# Side-chain swaps in a minibinder against phage ORF5 protein

The starting design is an 84-residue helical minibinder that rests its second and fourth helices against the phage ORF5 protein from *Turicimonas muris*.

Target sequence: MNEFTNTSTDNSKFLFAIFDSVANEYNPPVAFPSVAVAVRFFGDLCKKDPVISAHPADFRLDWIGSFNCSSGFIVSLDKPGIVAKASDFFPTE

Starting design: GYEREFAGLSPEERINQALRRAVEVLQGVRDPEEKSRQALELLRVIARAARTPDQRLSFGALLRVVEADPDASLYLDEARGLAQ

The predicted pose of the binder on its target:
């Protein structure tokens, strides 16, 4: 039995996607239980991904909708919300 | 309103439920006055429930979505005041 059952009173997650402003497109979305978890994931990815690390001004993480893990239904936002920029994880002097 | 609907939930659960409802409101409510009023009410729920800097990221995320939607931002000045 999956140990993740019964740890949440609501089985919905939030959908996020990374926008590449040079390619002018989003990557495929990923789901997280909160904005804070998504930001942590994005920061870790920015530091590991050689394209993002080299060009952090070109990437941002957007909130794009929600995903119900019980039904599988997606509800999208009409306008995405900017959550973090990749440059936020690479301090300048 | 939404504060009453979510009253039995922990602060983290209130924030997450308010964000879920916000997606439905922004995508589904057609009348700009009603959409804007509901968005403001949901921002208020999040502002009142947020305790930590990480939880305040949720407020900022929804506020930016509201700012970007002309049909959801009729009460934008009031919404921005909730962060203050």
């Amino acid at each position: 039995m999956n140990e993740f059952t019964n740890t949440s009173t609501d089985n919905s997650k939030f959908l996020f996607a990374i926008f590449d402003s040079v390619a002018n497109e989003y990557n495929p979305p990923v789901a997280f239980p909160s904005v804070a978890v998504a930001v942590r994931f994005f920061g870790d990815l920015c530091k590991k991904d050689p394209v993002i690390s080299a060009h952090p001004a070109d990437f941002r993480l957007d909130w794009i909708g929600s995903f119900n893990c019980s039904s599988g239904f997606i509800v999208s936002l009409d306008k995405p919300g900017i959550v973090a920029k990749a440059s936020d994880f690479f301090p300048t002097e | 309103g939404y504060e009453r609907e979510f009253a039995g939930l922990s602060p983290e659960e209130r924030i997450n439920q308010a964000l879920r409802r916000a997606v439905e409101v922004l995508q589904g409510v057609r009348d700009p006055e009603e959409k804007s009023r509901q968005a403001l009410e949901l921002l208020r729920v999040i502002a009142r429930a947020a305790r930590t800097p990480d939880q305040r990221l949720s407020f900022g995320a929804l506020l930016r979505v509201v700012e970007a939607d002309p049909d959801a931002s009729l009460y934008l000045d009031e919404a921005r005041g909730l962060a203050q």

Residues belong to the binder unless identified as the target's. On helix 2, Asn16, Leu19, Arg20 and Val23 cover a largely hydrophobic strand surface that includes the target's Phe14, Trp63 and Val75, while Gln17 hydrogen-bonds to the target's Asp10. On helix 4, Leu62 and Val65 also meet the target's Trp63, with Asp54 and Ala68 flanking them against the target's Ala36 and Lys79.

All structures and changes in binding described here are computed, and none has been confirmed by measurement. Each mutant is made from the best design so far, called the working design, and compared with it.

## 1. Glu13 to Arg and Val23 to Ile

Glu13 has no lasting contact with the target, while Val23 lies against the target's Trp63, Gly65, Val75 and Leu77. The prediction places this mutant about level with the working design, and neither swap is kept. Arg13 forms a salt bridge with the target's Asp10, and Ile23 trades the target's Leu77 for Ser66. A plausible new charge pair need not bring a net gain.

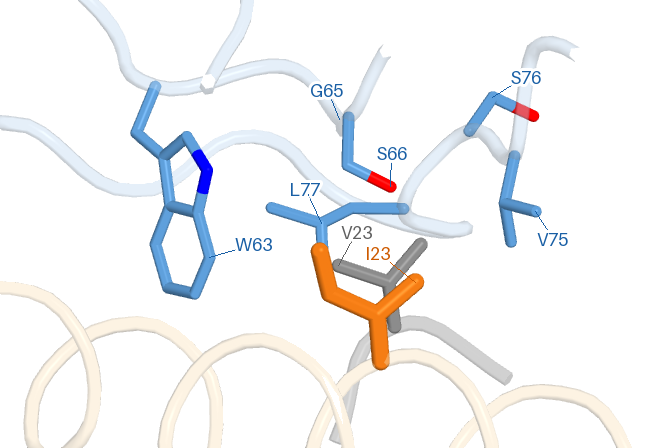
Val23 to Ile beside the target's Trp63, Gly65, Ser66, Val75 and Leu77, with the old side chain gray, the new one orange and target residues blue. The close-ups each come from a single predicted structure, whose polar contacts are dashed; only those that persist from model to model count as bonds in the text.

## 2. Ser58 to Val

Ser58, on helix 4, only grazes the target's Val35. The predicted outcome is a large loss, and the swap is dropped. The mutant cannot be placed reliably on the target, so its contacts are unknown. Valine is bulkier and branches close to the backbone, which may make it an awkward fit here.

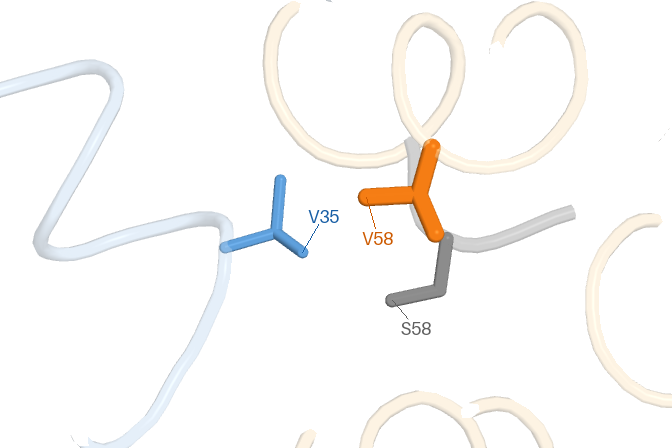
Ser58 to Val near the target's Val35.

## 3. Glu13 to Met and Leu62 to Tyr

Glu13 makes no regular target contact, whereas Leu62 rests on the target's Trp63. This mutant is predicted to underperform the working design and is set aside. No dependable binding arrangement emerges. Tyrosine's rigid ring and hydroxyl could disturb the fit against the tryptophan, but the two swaps cannot be judged separately.

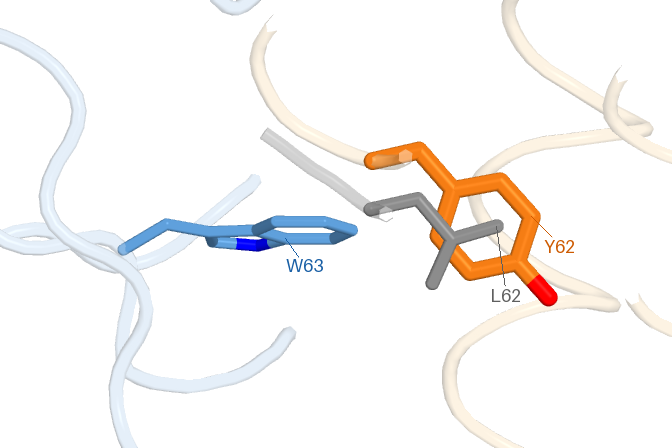
Leu62 to Tyr beside the target's Trp63.

## 4. Lys35 to Ile and Ala61 to Arg

Lys35, on helix 3, brushes the target's Asp78, and Ala61 lightly touches the target's Trp63, Gly81 and Val83. The computed result is a heavy loss, with no trustworthy model of the complex, and both swaps are discarded. Either could be responsible: one removes a positive charge near an acidic residue, and the other brings a long, charged chain to a mostly nonpolar patch.

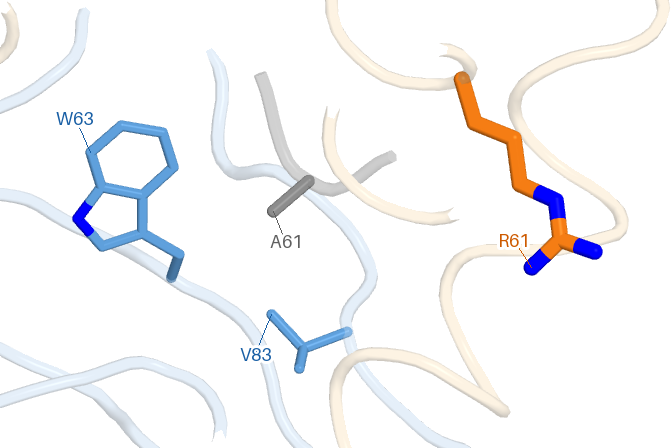
Ala61 to Arg, overlaid on the earlier design's pose, with the target's Trp63 and Val83.

## 5. Ala61 to Gln

Here only Ala61 changes, in its place near the target's Trp63, Gly81 and Val83. One would expect this mutant to bind much more weakly, so alanine stays. Again the binder's placement is uncertain. Since neutral glutamine fares badly on its own, the likely difficulty is too little room for a long polar side chain, which would fit the arginine result too.

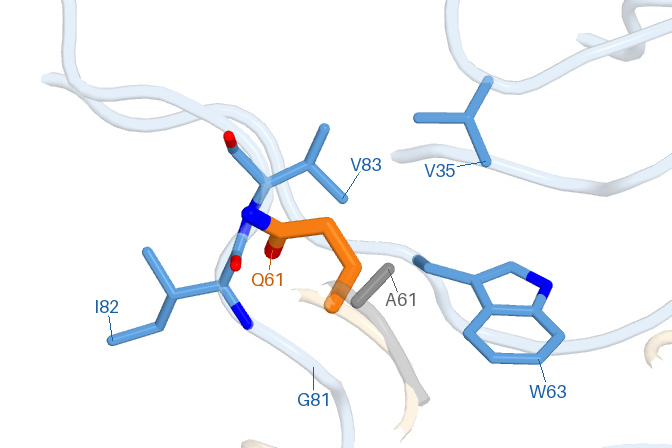
Ala61 to Gln, overlaid on the earlier design's pose, among the target's Val35, Trp63, Gly81, Ile82 and Val83.

## 6. Leu57 to Val

Leu57 skims the target's helix at Val35, Ala36 and Val39. The mutant probably binds about as strongly as the working design, which is retained. Val57 settles against the target's Val35. Elsewhere, Gln27 gains hydrogen bonds to the target's Ser76 backbone and Asp78, while Arg20 leaves the target's Ser12. This patch appears to accept either hydrophobic side chain.

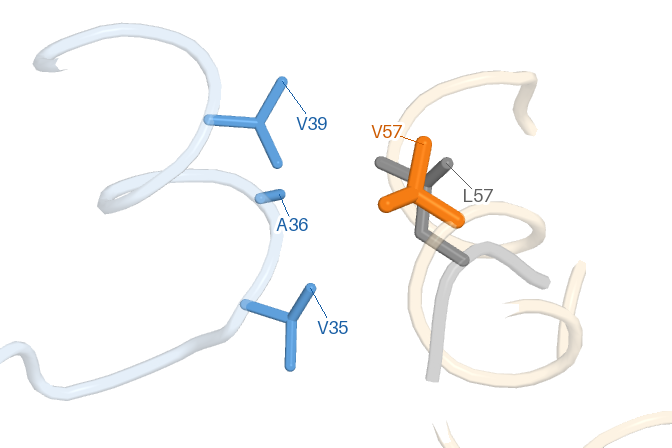
Leu57 to Val facing the target's Val35, Ala36 and Val39.

## 7. Gln27 to Lys and Asp69 to Glu

Gln27 makes glancing contact with the target's Val75, Ser76 and Asp78, and Asp69, in a loop, with the target's Lys79. Modelling puts this mutant above the working design, and both swaps are carried forward.

Lys27 lies along the target's Val75 and Ser76, hydrogen-bonds to that serine's backbone and forms a salt bridge with the target's Asp78. Lysine suits such a site, offering a hydrocarbon stem and a charged tip. Glu69 comes near the same aspartate, a potentially repulsive pairing, and Arg64 gains a hydrogen bond to the target's Ile82 backbone. The lysine contacts offer a plausible explanation, although neither swap is tested alone.

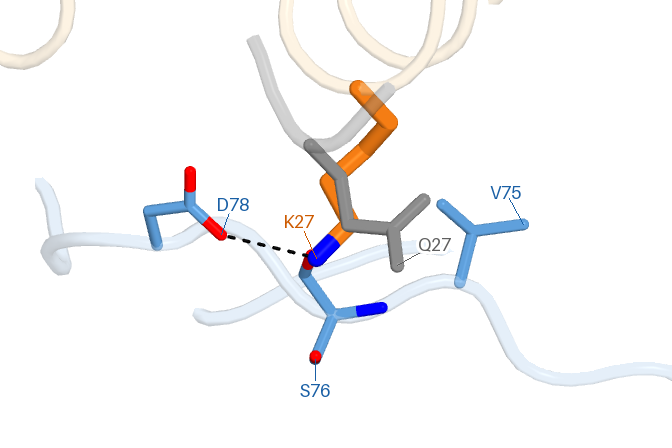
Gln27 to Lys beside the target's Val75, Ser76 and Asp78.

## 8. Lys27 to Gln and Ala68 to Thr

Lys27 engages the target's Val75, Ser76 and Asp78, while Ala68 sits against the target's Lys79. The predicted outcome is a steep loss, and the mutant is dropped. It has no reliable docked structure. Glutamine cannot form the salt bridge, but the starting design managed with Gln27, so crowding by threonine or uncompensated repulsion from Glu69 may also matter.

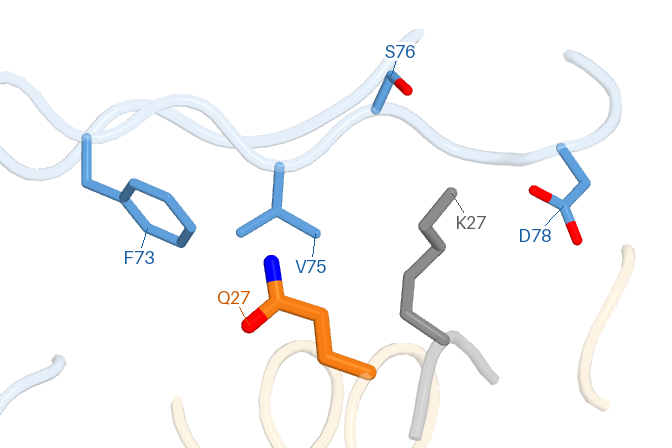
Lys27 to Gln, overlaid on the earlier design's pose, with the target's Phe73, Val75, Ser76 and Asp78.

## 9. Asn16 to His

Asn16 touches the target's Phe14 and hydrogen-bonds to the target's Pro33 backbone. This mutant is predicted to outperform the working design and replaces it.

His16 contacts the target's Ser12 and Phe14 and hydrogen-bonds to the Ser12 backbone, a bond that Arg20 gives up. Lys27 gains a further hydrogen bond to the target's Ser76, and Leu57 meets the target's Ala36. The gain belongs to this single swap, probably because histidine offers both a flat ring for the phenylalanine and nitrogens for hydrogen bonding.

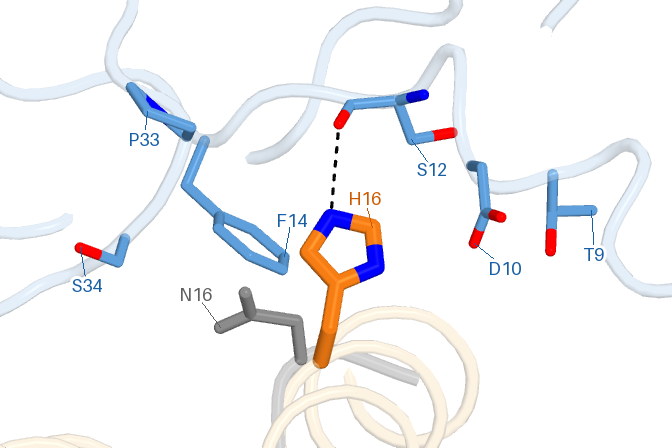
Asn16 to His near the target's Asp10, Ser12, Phe14 and Pro33.

## 10. Glu13 to Arg

Glu13 still has no persistent partner on the target. The computed binding outcome is a large loss, with no well-defined complex, so glutamate stays. The contacts do not explain this. Arg13 was tolerated alongside Ile23 in the starting design, so its effect seems to depend on the surrounding sequence.

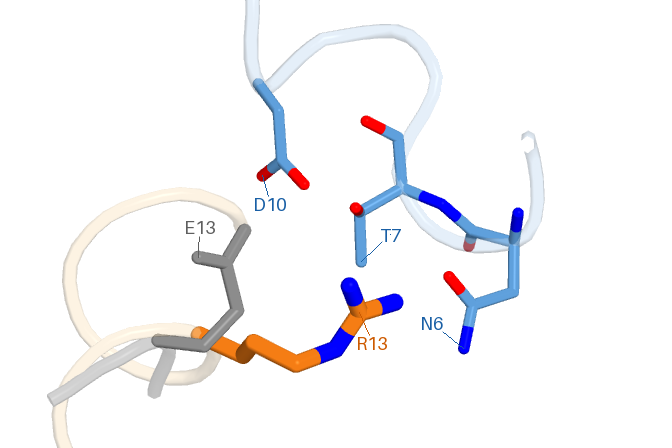
Glu13 to Arg, overlaid on the earlier design's pose, near the target's Asn6, Thr7 and Asp10.

## 11. Leu26 to Phe

Leu26, on helix 2, rests against the target's Leu77. One would expect the mutant to bind more weakly, and it is not kept. Phe26 touches the same leucine and finds no new partner, while Arg20 loses the target's Thr9 and Glu69 moves away from the target's Asp78. The larger ring may shift the binder without improving the fit.

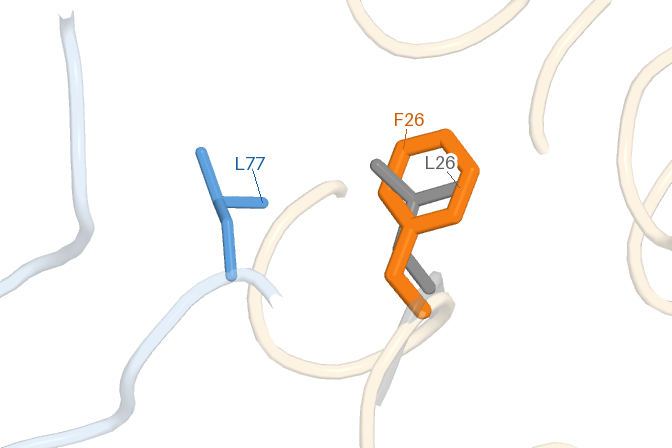
Leu26 to Phe against the target's Leu77.

## 12. Leu19 to Glu and Val23 to Leu

Leu19 lies on the target's Phe14 and Trp63, and Val23 on the target's Trp63, Ser66, Val75 and Leu77. This mutant probably binds far less strongly, and both swaps are discarded.

Glu19 keeps both aromatic neighbours and adds the target's Val35. Leu23 reaches the target's Phe14 and Gly65 but leaves Val75. Arg64 gains a salt bridge with the target's Asp88, while Arg20 and Lys27 lose interactions. Burying a carboxylate among nonpolar groups is usually costly and could outweigh the new contacts, though the larger Leu23 may share the blame.

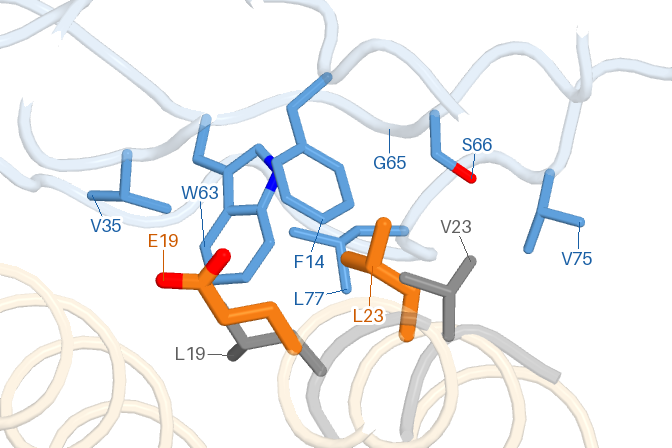
Leu19 to Glu and Val23 to Leu among the target's Phe14, Val35, Trp63, Val75 and Leu77.

## 13. Val23 to Ala and Gly28 to Phe

Val23 spans the target's Trp63, Ser66, Val75 and Leu77, whereas Gly28 has no consistent target contact. The prediction ranks this mutant above the working design, and both swaps are adopted.

Ala23 touches only the target's Trp63, and Phe28 now covers the target's Val75. Ala68 gains a backbone hydrogen bond to the target's Lys79, and Glu69 is no longer close to the target's Asp78. Moving hydrophobic bulk along the helix may seat it better, and replacing glycine may steady it. The credit belongs to the pair.

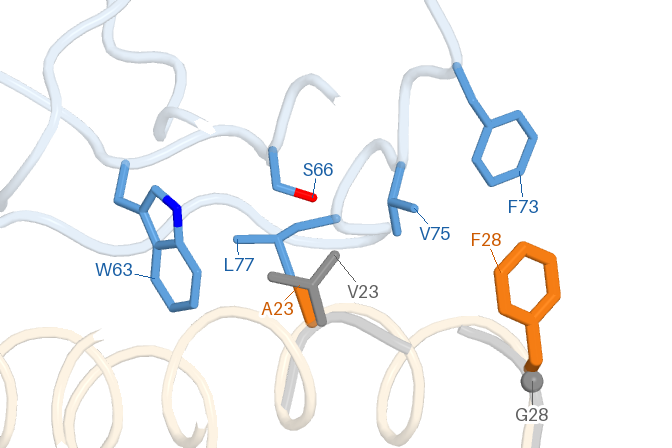
Val23 to Ala and Gly28 to Phe beside the target's Trp63, Ser66, Phe73, Val75 and Leu77.

## 14. Gly1 to Ser

Gly1, at the amino terminus, makes no lasting contact with the target. The predicted outcome is essentially no change, and glycine is retained. Ser1 is equally uninvolved, which probably explains the result, although Lys27 loses some packing against the target's Ser76.

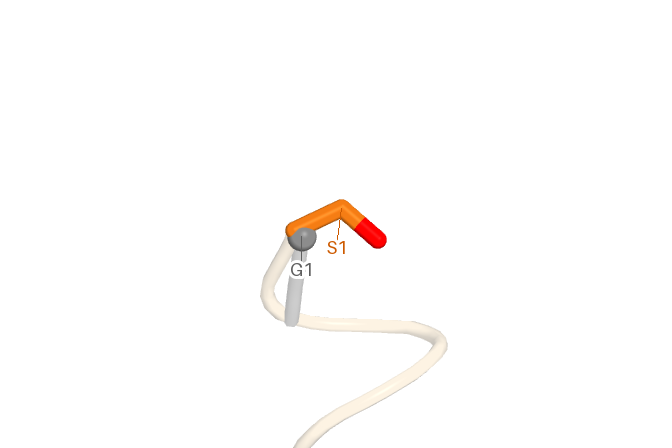
Gly1 to Ser, with no target residue close enough to be drawn.

## 15. Lys27 to Ser and Leu57 to Ile

Lys27 engages the target's Val75, Ser76 and Asp78, and Leu57 now packs against the target's Val35, Ala36 and Val39. The mutant is predicted to fall far short of the working design and is dropped.

Ser27 keeps only the hydrogen bond to the target's Ser76 backbone, and Ile57 touches only the target's Val35. Glu69 again approaches the target's Asp78, and His16 and Arg20 each lose an interaction. Because valine was tolerated at position 57 earlier, losing lysine's reach and charge is the likelier cause, though it is not isolated.

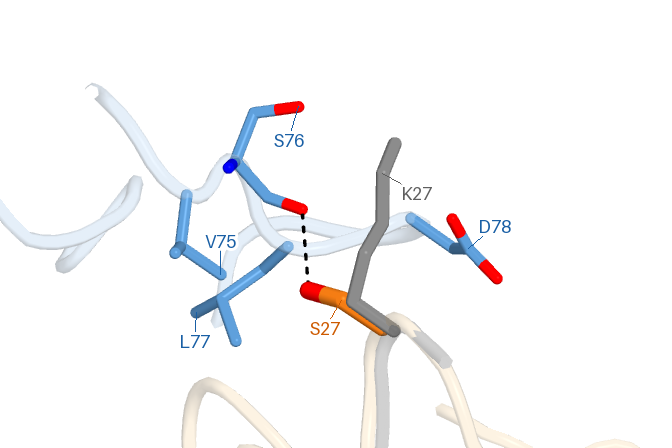
Lys27 to Ser beside the target's Val75, Ser76, Leu77 and Asp78.

## 16. Leu9 to Met and Arg20 to Glu

Leu9, in a loop, has no regular target partner. Arg20 lies on the target's Asp10, Ser12 and Phe14 and forms a salt bridge with the aspartate. The computed outcome is roughly a draw, so the working design stands.

Met9 likewise finds no partner. Glu20 loses the salt bridge but still rests on the target's Ser12 and Phe14. Elsewhere, His16 and Ala68 each lose a hydrogen bond. Tolerance of a reversed charge suggests that packing matters more here than the salt bridge.

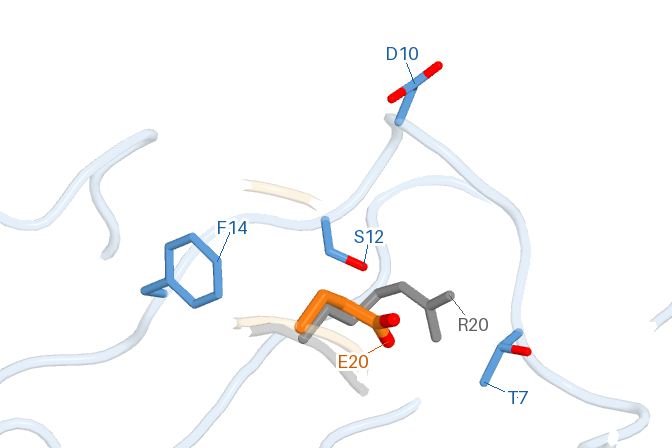
Arg20 to Glu near the target's Thr7, Asp10, Ser12 and Phe14.

## The final design and what the target wants

The best design is mutant 13, which differs from the start by Asn16 to His, Val23 to Ala, Gln27 to Lys, Gly28 to Phe and Asp69 to Glu. It is predicted to bind far better than the starting design, and its interface is modelled with confidence.

Final design: GYEREFAGLSPEERIHQALRRAAEVLKFVRDPEEKSRQALELLRVIARAARTPDQRLSFGALLRVVEAEPDASLYLDEARGLAQ

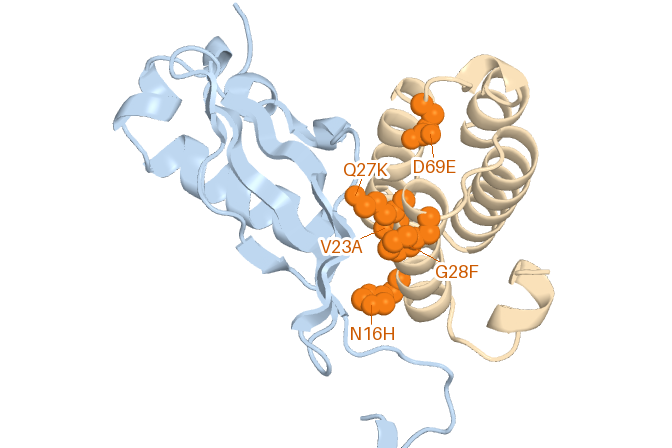
The final complex, with the target pale blue, the binder pale orange and side chains that differ from the start shown as orange spheres.

The predictions favor a hydrophobic centre, with Leu19, Ala23, Leu62 and Val65 around the target's Trp63, Leu26 against the target's Leu77 and Phe28 over the target's Val75. Small Ala23 and aromatic Phe28 are supported as a pair. A medium hydrophobic side chain at position 57 suits the target's helix.

At the edges, they favor side chains that both pack and make polar bonds: histidine at position 16 for the target's Ser12 and Phe14, and lysine at position 27 for the target's Ser76 and Asp78. Charge pairing with the target's Asp10 appears dispensable.

They disfavor enlarging Ser58 or Ala61, putting phenylalanine at position 26 and introducing Arg13 alone. On the weaker evidence of paired swaps, they also argue against a negative charge at position 19, a shorter, neutral residue at 27, tyrosine at 62 and threonine at 68.